Designing a nanobody against a mosquito alpha-macroglobulin domain

The target, an alpha-macroglobulin receptor-binding domain-containing protein from the gambiae species complex (possibly just one domain of it): MNIRHRFELDLQKQNTNSNNELRLNVCANYVPSLIDSRSNVALVEVTLPSGYVVDHNPISEQTTENPIQNIRILYGGTSVILYYNSMGSERNCFTVSAYKRFKVALKSPAYVVVYDYYETIRSAIEVYEVDKQYVCEICEEEDCPAECKK

The starting binder, a 125-residue nanobody: DVQLVESGGGLVQPGGSLRLSCAASGRTFDIFQMGWFRQAPGKAREFVVAILWFADGNDAVSLEGRFTISRDNAKNTVYLQINSLRPEDTAVYYCASAVEPSFLRPLSVSGFDYWGQGTLVTVSS

Backbone model:
Amino acid sequence: MNIRHRFELDLQKQNTNSNNELRLNVCANYVPSLIDSRSNVALVEVTLPSGYVVDHNPISEQTTENPIQNIRILYGGTSVILYYNSMGSERNCFTVSAYKRFKVALKSPAYVVVYDYYETIRSAIEVYEVDKQYVCEICEEEDCPAECKK
Amino acid sequence: DVQLVESGGGLVQPGGSLRLSCAASGRTFDIFQMGWFRQAPGKAREFVVAILWFADGNDAVSLEGRFTISRDNAKNTVYLQINSLRPEDTAVYYCASAVEPSFLRPLSVSGFDYWGQGTLVTVSS
């Protein structure tokens, strides 16, 4: 899924020593306009693939100029929300650490979204670590990643 | 579940100020956001102001600058300060909360899961 409006969002899986370990580097930034150079309050939601839960201390902040203001762990560790007072054109990066708690027959979709809390049309969404065919079987037309639309 | 109780409504003169309170109880530890809505007679419920539970000050979004929200996490309470009151501010004011963000619609009525009973504010000379 590569829908982007006024945000950029890049995901990169990091190498790990174990097939049971997930480390995901997430970087987001706002795309300035003539009207404004920074977003309002920005939220970043990271969901995990099926069977994964976050580690204790799951977030490692990689950039310091615009610090994460708060972190909420949801659903017993399968989703995390990060709060920023705002985002500008600087890169706002962090690493999420998680481990596979349960084996699953099929990988489920996982995503990261960044959005402006006050003007939520300003958002970017990226899907990661899922079988693209599996995602295509369960998504709805508008929500399907571009590679699912033939 | 979260229970919300508003207080502080009443009759005030135009140009005055009023402070409403909303006390939350029940499962309050994970409140994500709280806000105020109002409903004038014959009108739809209207957003007034909201605040992210884990943010301070400048994070509030309001209908106009006359409305400010503040919070006291120790008491699980938010306050709505209404300044420069006008007759069109007459309405029932409702406190609302959510424990999870509503994806892409956090500040609409659908972005809030729990509602108080309301407190009446009347502005008349």

The site is rich in tyrosine. The target's strands present Leu43, Arg72, Leu74, Ile81, Tyr83, Val113 and Tyr115, and its loops add Val41, Tyr75, Tyr117, Tyr118 and Thr120. All three of the nanobody's binding loops, CDR1, CDR2 and CDR3, reach this surface. Numbering is sequential along each chain and follows no antibody scheme.

Every structure and every change in binding here is computed, not measured. Each mutant is made from the current lead, initially the starting nanobody, and compared with it.

Does F54I strengthen or weaken the complex with the target? It is predicted to weaken it. The binder's Phe54, in CDR2, rests against the target's Asn70, Arg72 and Tyr83, where a flat ring can meet both a guanidinium group and another ring. With the smaller isoleucine, no reliable pose emerges, so Phe54 stays in the lead.

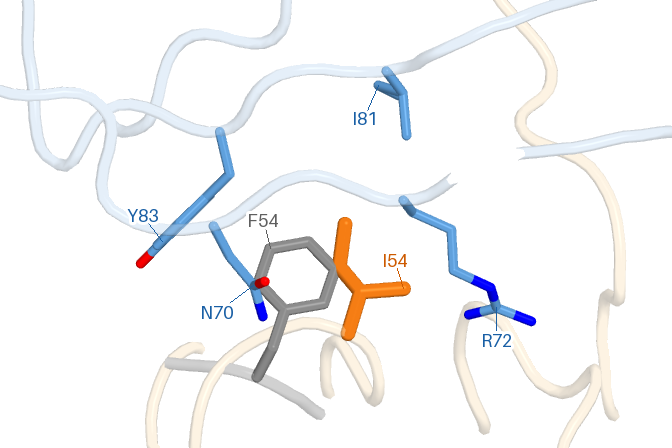
F54I beside the target's Asn70, Arg72, Ile81 and Tyr83, with the old side chain gray, the new one orange and target residues blue. Dashes in these pictures mark polar contacts in a single prediction; only those that persist from model to model count as bonds in the text.

Is the Q33D mutant a stronger binder? Yes, it is predicted to be far stronger. The binder's Gln33, in CDR1, hydrogen-bonds to the target's Tyr117. Aspartate keeps that bond and also presses against the tyrosine, while CDR3 loses some contacts and gains another. A carboxylate is a good acceptor for a tyrosine hydroxyl, which may explain the gain. This mutant becomes the current lead.

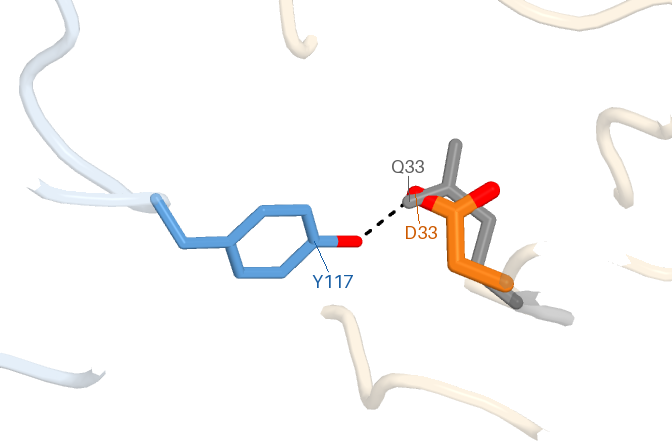
Q33D with the target's Tyr117.

What does P101I do to target engagement? It probably makes it much weaker. The binder's Pro101, in CDR3, lies against the target's Leu74 and Ile81. Isoleucine is hydrophobic too, yet the mutant cannot be placed with confidence. Proline restrains the backbone, so it may be shaping the loop as well as filling space.

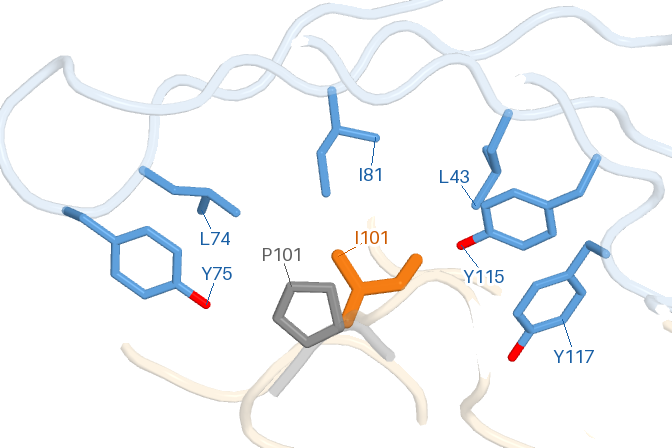
P101I near the target's Leu74, Tyr75 and Ile81.

Weaker or stronger: the binder with D33N and D59W? Much weaker, by prediction. The first replacement removes the charge facing the target's Tyr117. The second puts a bulky ring in CDR2, where Asp59 only grazes the target's Tyr83. No dependable pose results, and either change could be responsible.

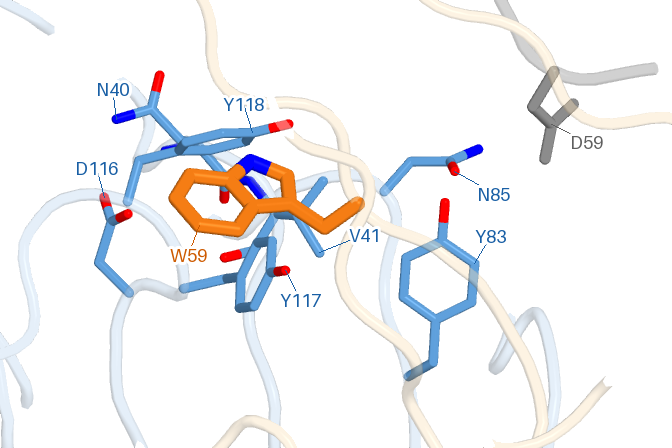
D59W, laid onto the earlier design's pose, near the target's Val41, Tyr83 and Tyr118.

Is the mutant with A50Y and P101I a stronger binder than the current lead? No, it is predicted to be far weaker, and its placement is uncertain. The binder's Ala50, in CDR2, makes a backbone hydrogen bond to the target's Tyr118. Since P101I alone already does severe harm, we learn little about tyrosine at position 50.

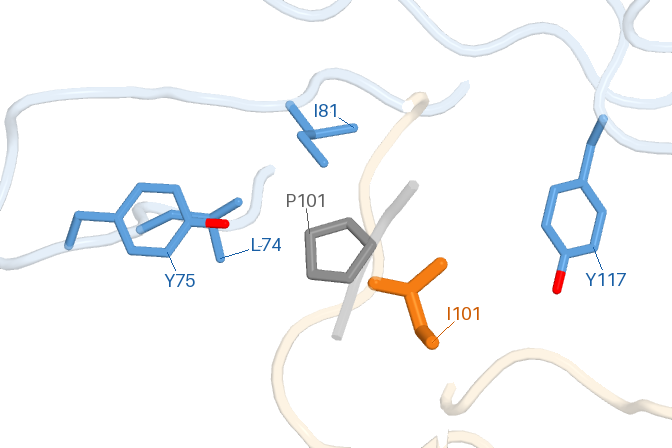
P101I with the target's Leu74, Tyr75, Ile81 and Tyr117.

Does D33Y strengthen or weaken the complex? In the model, it weakens it greatly. The binder's Asp33 both touches and hydrogen-bonds to the target's Tyr117, whereas the tyrosine mutant has no convincing pose. A large neutral ring is apparently a poor substitute for a compact acid.

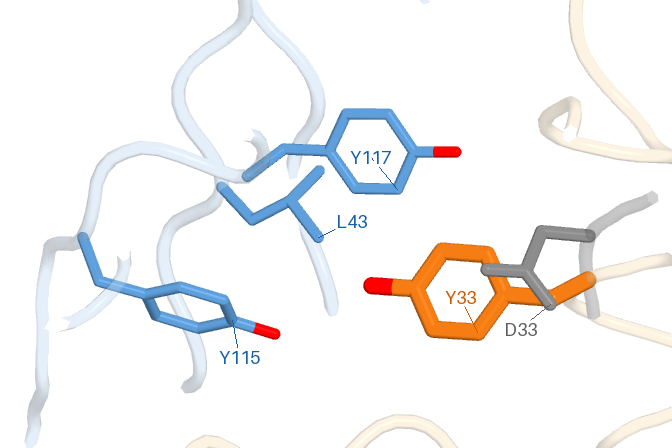
D33Y near the target's Leu43, Tyr115 and Tyr117.

Is the F103N mutant a stronger binder? No, it is expected to be much weaker. The binder's Phe103, in CDR3, covers the target's Val113, Tyr115 and Ser123. A small polar amide probably cannot bury that largely hydrophobic patch, though the pose is too uncertain to show this.

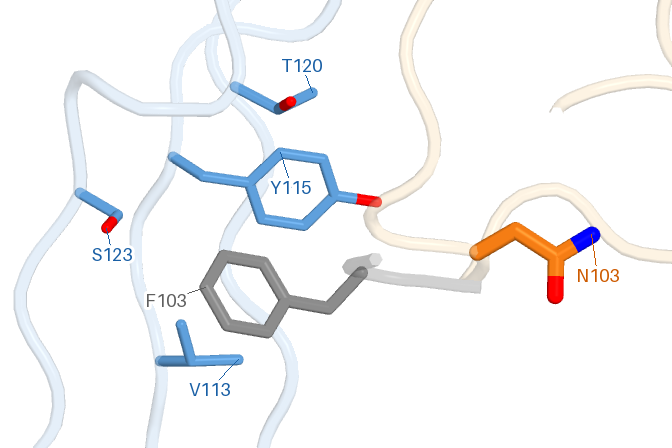
F103N near the target's Val113, Tyr115 and Ser123.

What would you expect of D56W? Probably much weaker engagement. The binder's Asp56, in CDR2, only brushes the target's Asn70, and the tryptophan mutant finds no settled pose. So slight a contact does not explain the loss; added bulk or the missing charge may matter.

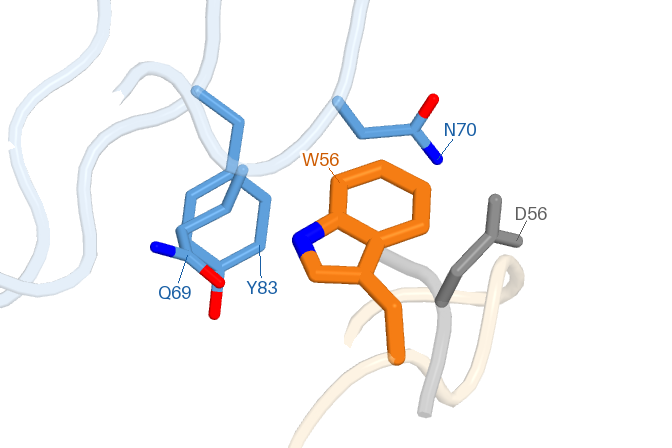
D56W near the target's Gln69, Asn70 and Tyr83.

Weaker or stronger: the binder with F54I and L107R? Stronger, by prediction. The binder's Ile54 keeps only light contact with the target's Asn70 and Arg72. In CDR3, Leu107 lies against the target's Tyr117 and Tyr118; arginine retains the Tyr117 contact and adds a hydrogen bond to its backbone. The binder also gains backbone hydrogen bonds from Leu52 to target Tyr118 and from Phe103 to target Glu45.

Arginine is the tempting explanation, since F54I alone was unfavorable, but that was before Asp33 arrived, and L107R is not tested alone. Both replacements enter the current lead.

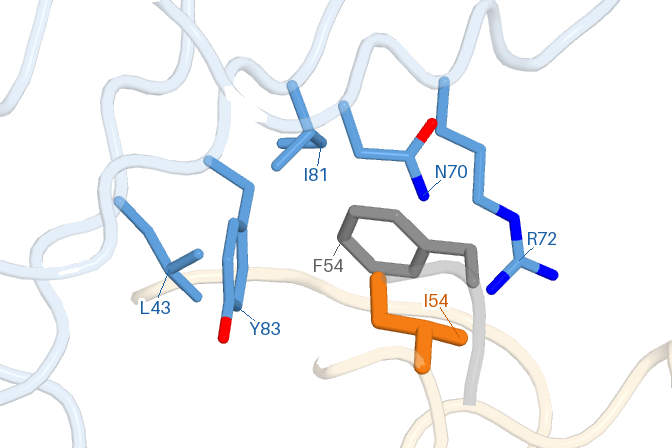
F54I with the target's Asn70, Arg72 and Tyr83.

Is the mutant with D33E and P106L a stronger binder than the current lead? Yes, it is predicted to be stronger. The binder's Glu33 keeps the charge, hydrogen bond and contact with the target's Tyr117. In CDR3, Pro106 has no consistent partner in the lead, whereas leucine reaches the target's Tyr115 and Thr120. That extra nonpolar contact plausibly helps, although the credit cannot be divided. Both replacements are carried forward.

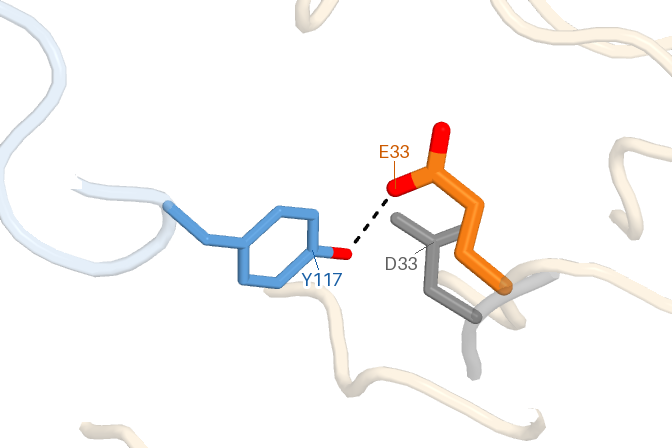
D33E with the target's Tyr117.

Do F32L and S102D strengthen or weaken the complex? They are predicted to weaken it. The binder's Phe32, in CDR1, sits against the target's Leu43 and Ile81; leucine meets Arg72 and Leu74 instead. Position 102, in CDR3, skims the target's Glu45, Tyr75 and Tyr111 as either serine or aspartate. Leaving the hydrophobic pair may be costly, as may bringing an acid near Glu45.

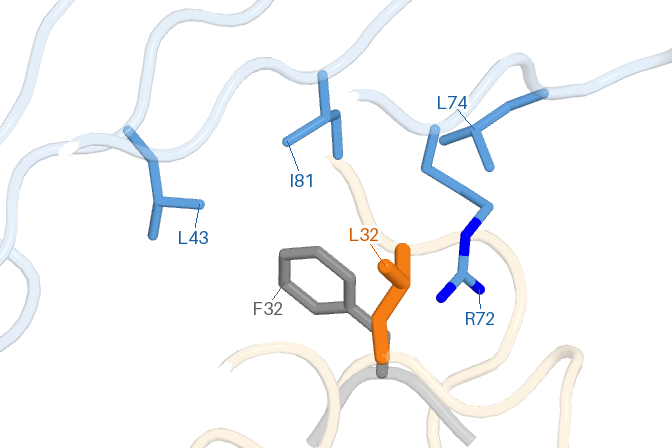
F32L among the target's Leu43, Arg72, Leu74 and Ile81.

Is the mutant with L52H and S102V a stronger binder? No, it is modelled as far weaker. The binder's Leu52, in CDR2, touches the target's Val41, Tyr83 and Tyr117. The more polar histidine loses Val41, and its backbone hydrogen bond moves from target Tyr118 to Tyr117. The binder's Val102 reaches the target's Tyr115 and Tyr117, but backbone bonds to the target's Arg72 and Tyr75 disappear. Together, the replacements seem to disturb the wider fit.

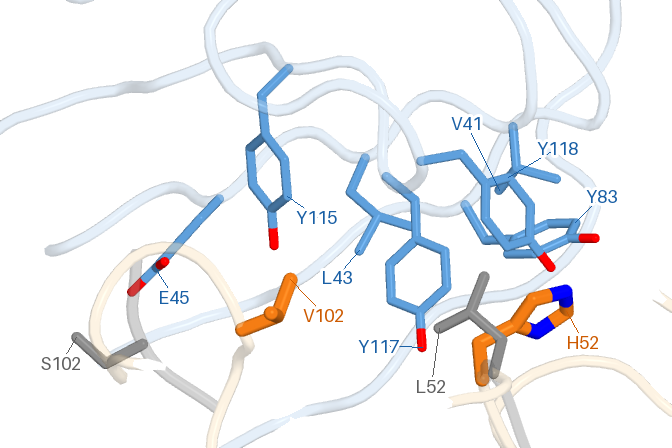
L52H and S102V with the target's Val41, Tyr83, Tyr115, Tyr117 and Tyr118.

What follows from E33N? Probably much weaker engagement. The binder's Asn33 still hydrogen-bonds to the target's Tyr117 but no longer nestles against it. The pose shifts, and the binder's Ile54 and Pro101 lose contacts. Since the similarly sized aspartate was favorable earlier, and outdid glutamine, charge seems to matter beyond the hydrogen bond itself.

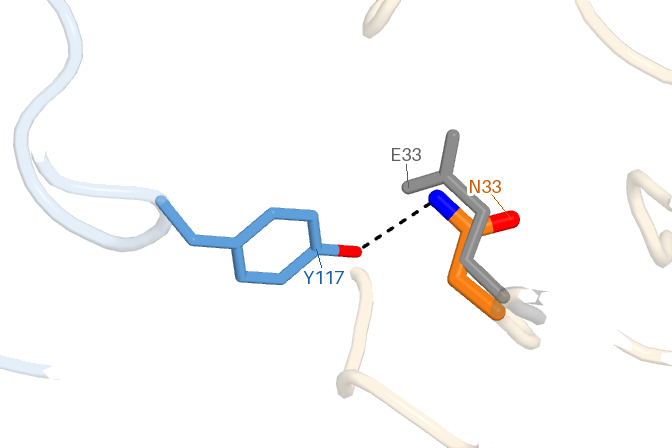
E33N with the target's Tyr117.

Weaker or stronger: the binder with F103Y and L106G? Much weaker, in the prediction. The binder's Tyr103 keeps the phenylalanine's contacts and adds a hydrogen bond to the target's Ser123. Gly106 gives up the target's Tyr115 and Thr120 and may loosen the loop. Glycine looks the likelier cause, but neither replacement is tested alone.

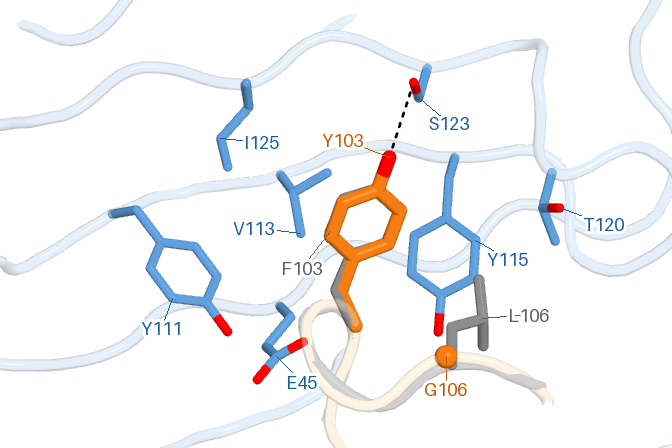
F103Y and L106G with the target's Val113, Tyr115, Thr120 and Ser123.

Is the mutant with I51M and E100T a stronger binder than the current lead? No, it is predicted to be weaker. Position 51, in the binder's CDR2, hardly meets the target either way. In CDR3, Glu100 lies along the target's Leu74 and Tyr75 and hydrogen-bonds to Tyr75 through both backbone and side chain. The shorter threonine keeps only a nonbonded contact with Tyr75. New hydrogen bonds from the binder's Ile54 and Asp59 apparently do not compensate, though methionine may share the blame.

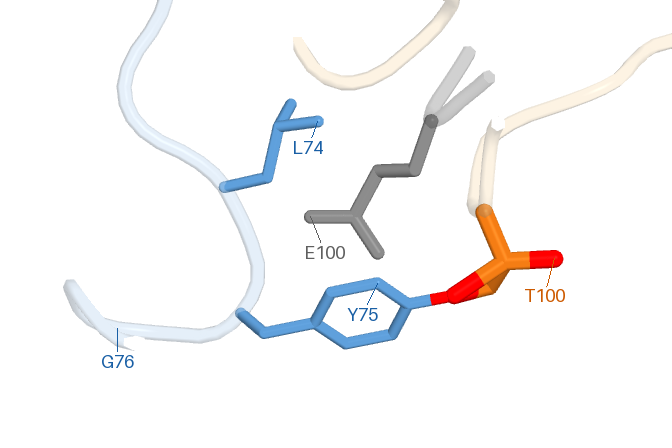
E100T beside the target's Leu74, Tyr75 and Gly76.

Does R107V strengthen or weaken the complex? It is predicted to weaken it severely, leaving no trustworthy pose. The binder's Arg107 leans on the target's Tyr117 and hydrogen-bonds to its backbone. Valine lacks both the reach and a side-chain donor. The earlier leucine supported a pose without that bond, so length may count too.

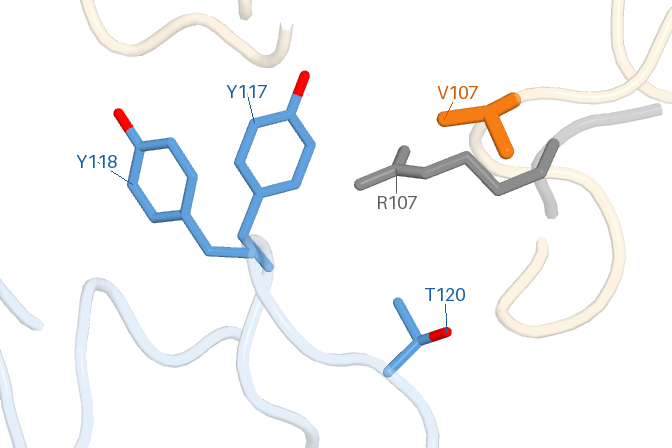
R107V near the target's Tyr117, Tyr118 and Thr120.

Is the mutant with E33D and L104R a stronger binder? No, it is expected to be far weaker. The binder's Asp33 preserves the interactions with the target's Tyr117. In CDR3, Leu104 rests on the target's Tyr111, while arginine leaves it and merely grazes the target's Ile125. Hydrogen bonds to the target's Tyr75 are lost too. Aspartate served well before, which casts suspicion on arginine, but this lead may need glutamate's length.

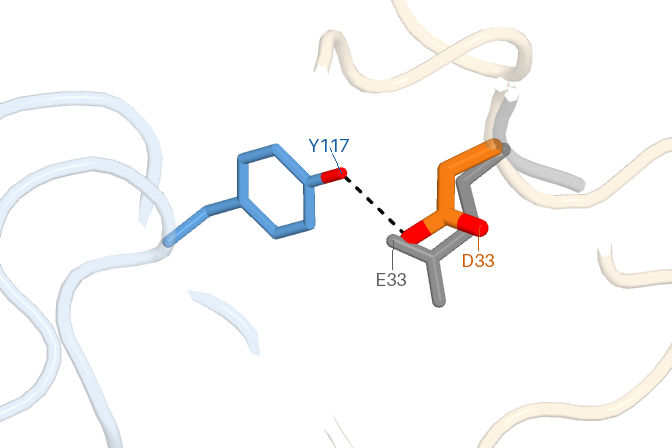
E33D with the target's Tyr117.

The best design overall carries Q33E, F54I, P106L and L107R. It is predicted to bind far more strongly than the starting nanobody, with a confidently modelled interface.

Its sequence: DVQLVESGGGLVQPGGSLRLSCAASGRTFDIFEMGWFRQAPGKAREFVVAILWIADGNDAVSLEGRFTISRDNAKNTVYLQINSLRPEDTAVYYCASAVEPSFLRLRSVSGFDYWGQGTLVTVSS

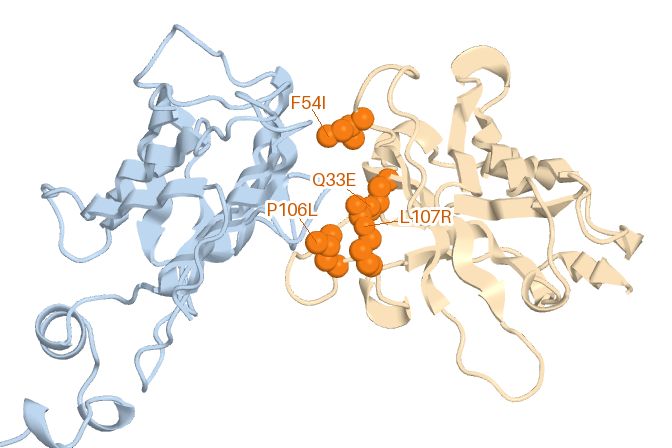
The whole final complex, with the target pale blue, the binder pale orange and side chains that differ from the start as orange spheres.

So what does this target want? The predictions favor surrounding its Tyr117 with an acid at binder position 33, arginine at 107 and leucine at 52. They favor hydrophobic cover nearby: binder Phe32 on target Leu43 and Ile81, Phe103 on Val113 and Tyr115, Leu104 on Tyr111, and Leu106 on Tyr115 and Thr120. Along the target's Leu74 and Tyr75, they favor keeping the binder's Glu100 and Pro101. Isoleucine at binder position 54 meets the target's Tyr83, but shows no benefit alone.

The predictions argue against neutral residues at binder position 33, isoleucine at 101, asparagine at 103, valine at 107 and tryptophan at 56. With less certainty, because the replacements came in pairs, they also discourage Leu32, His52, Thr100, Arg104 and Gly106 in the binder.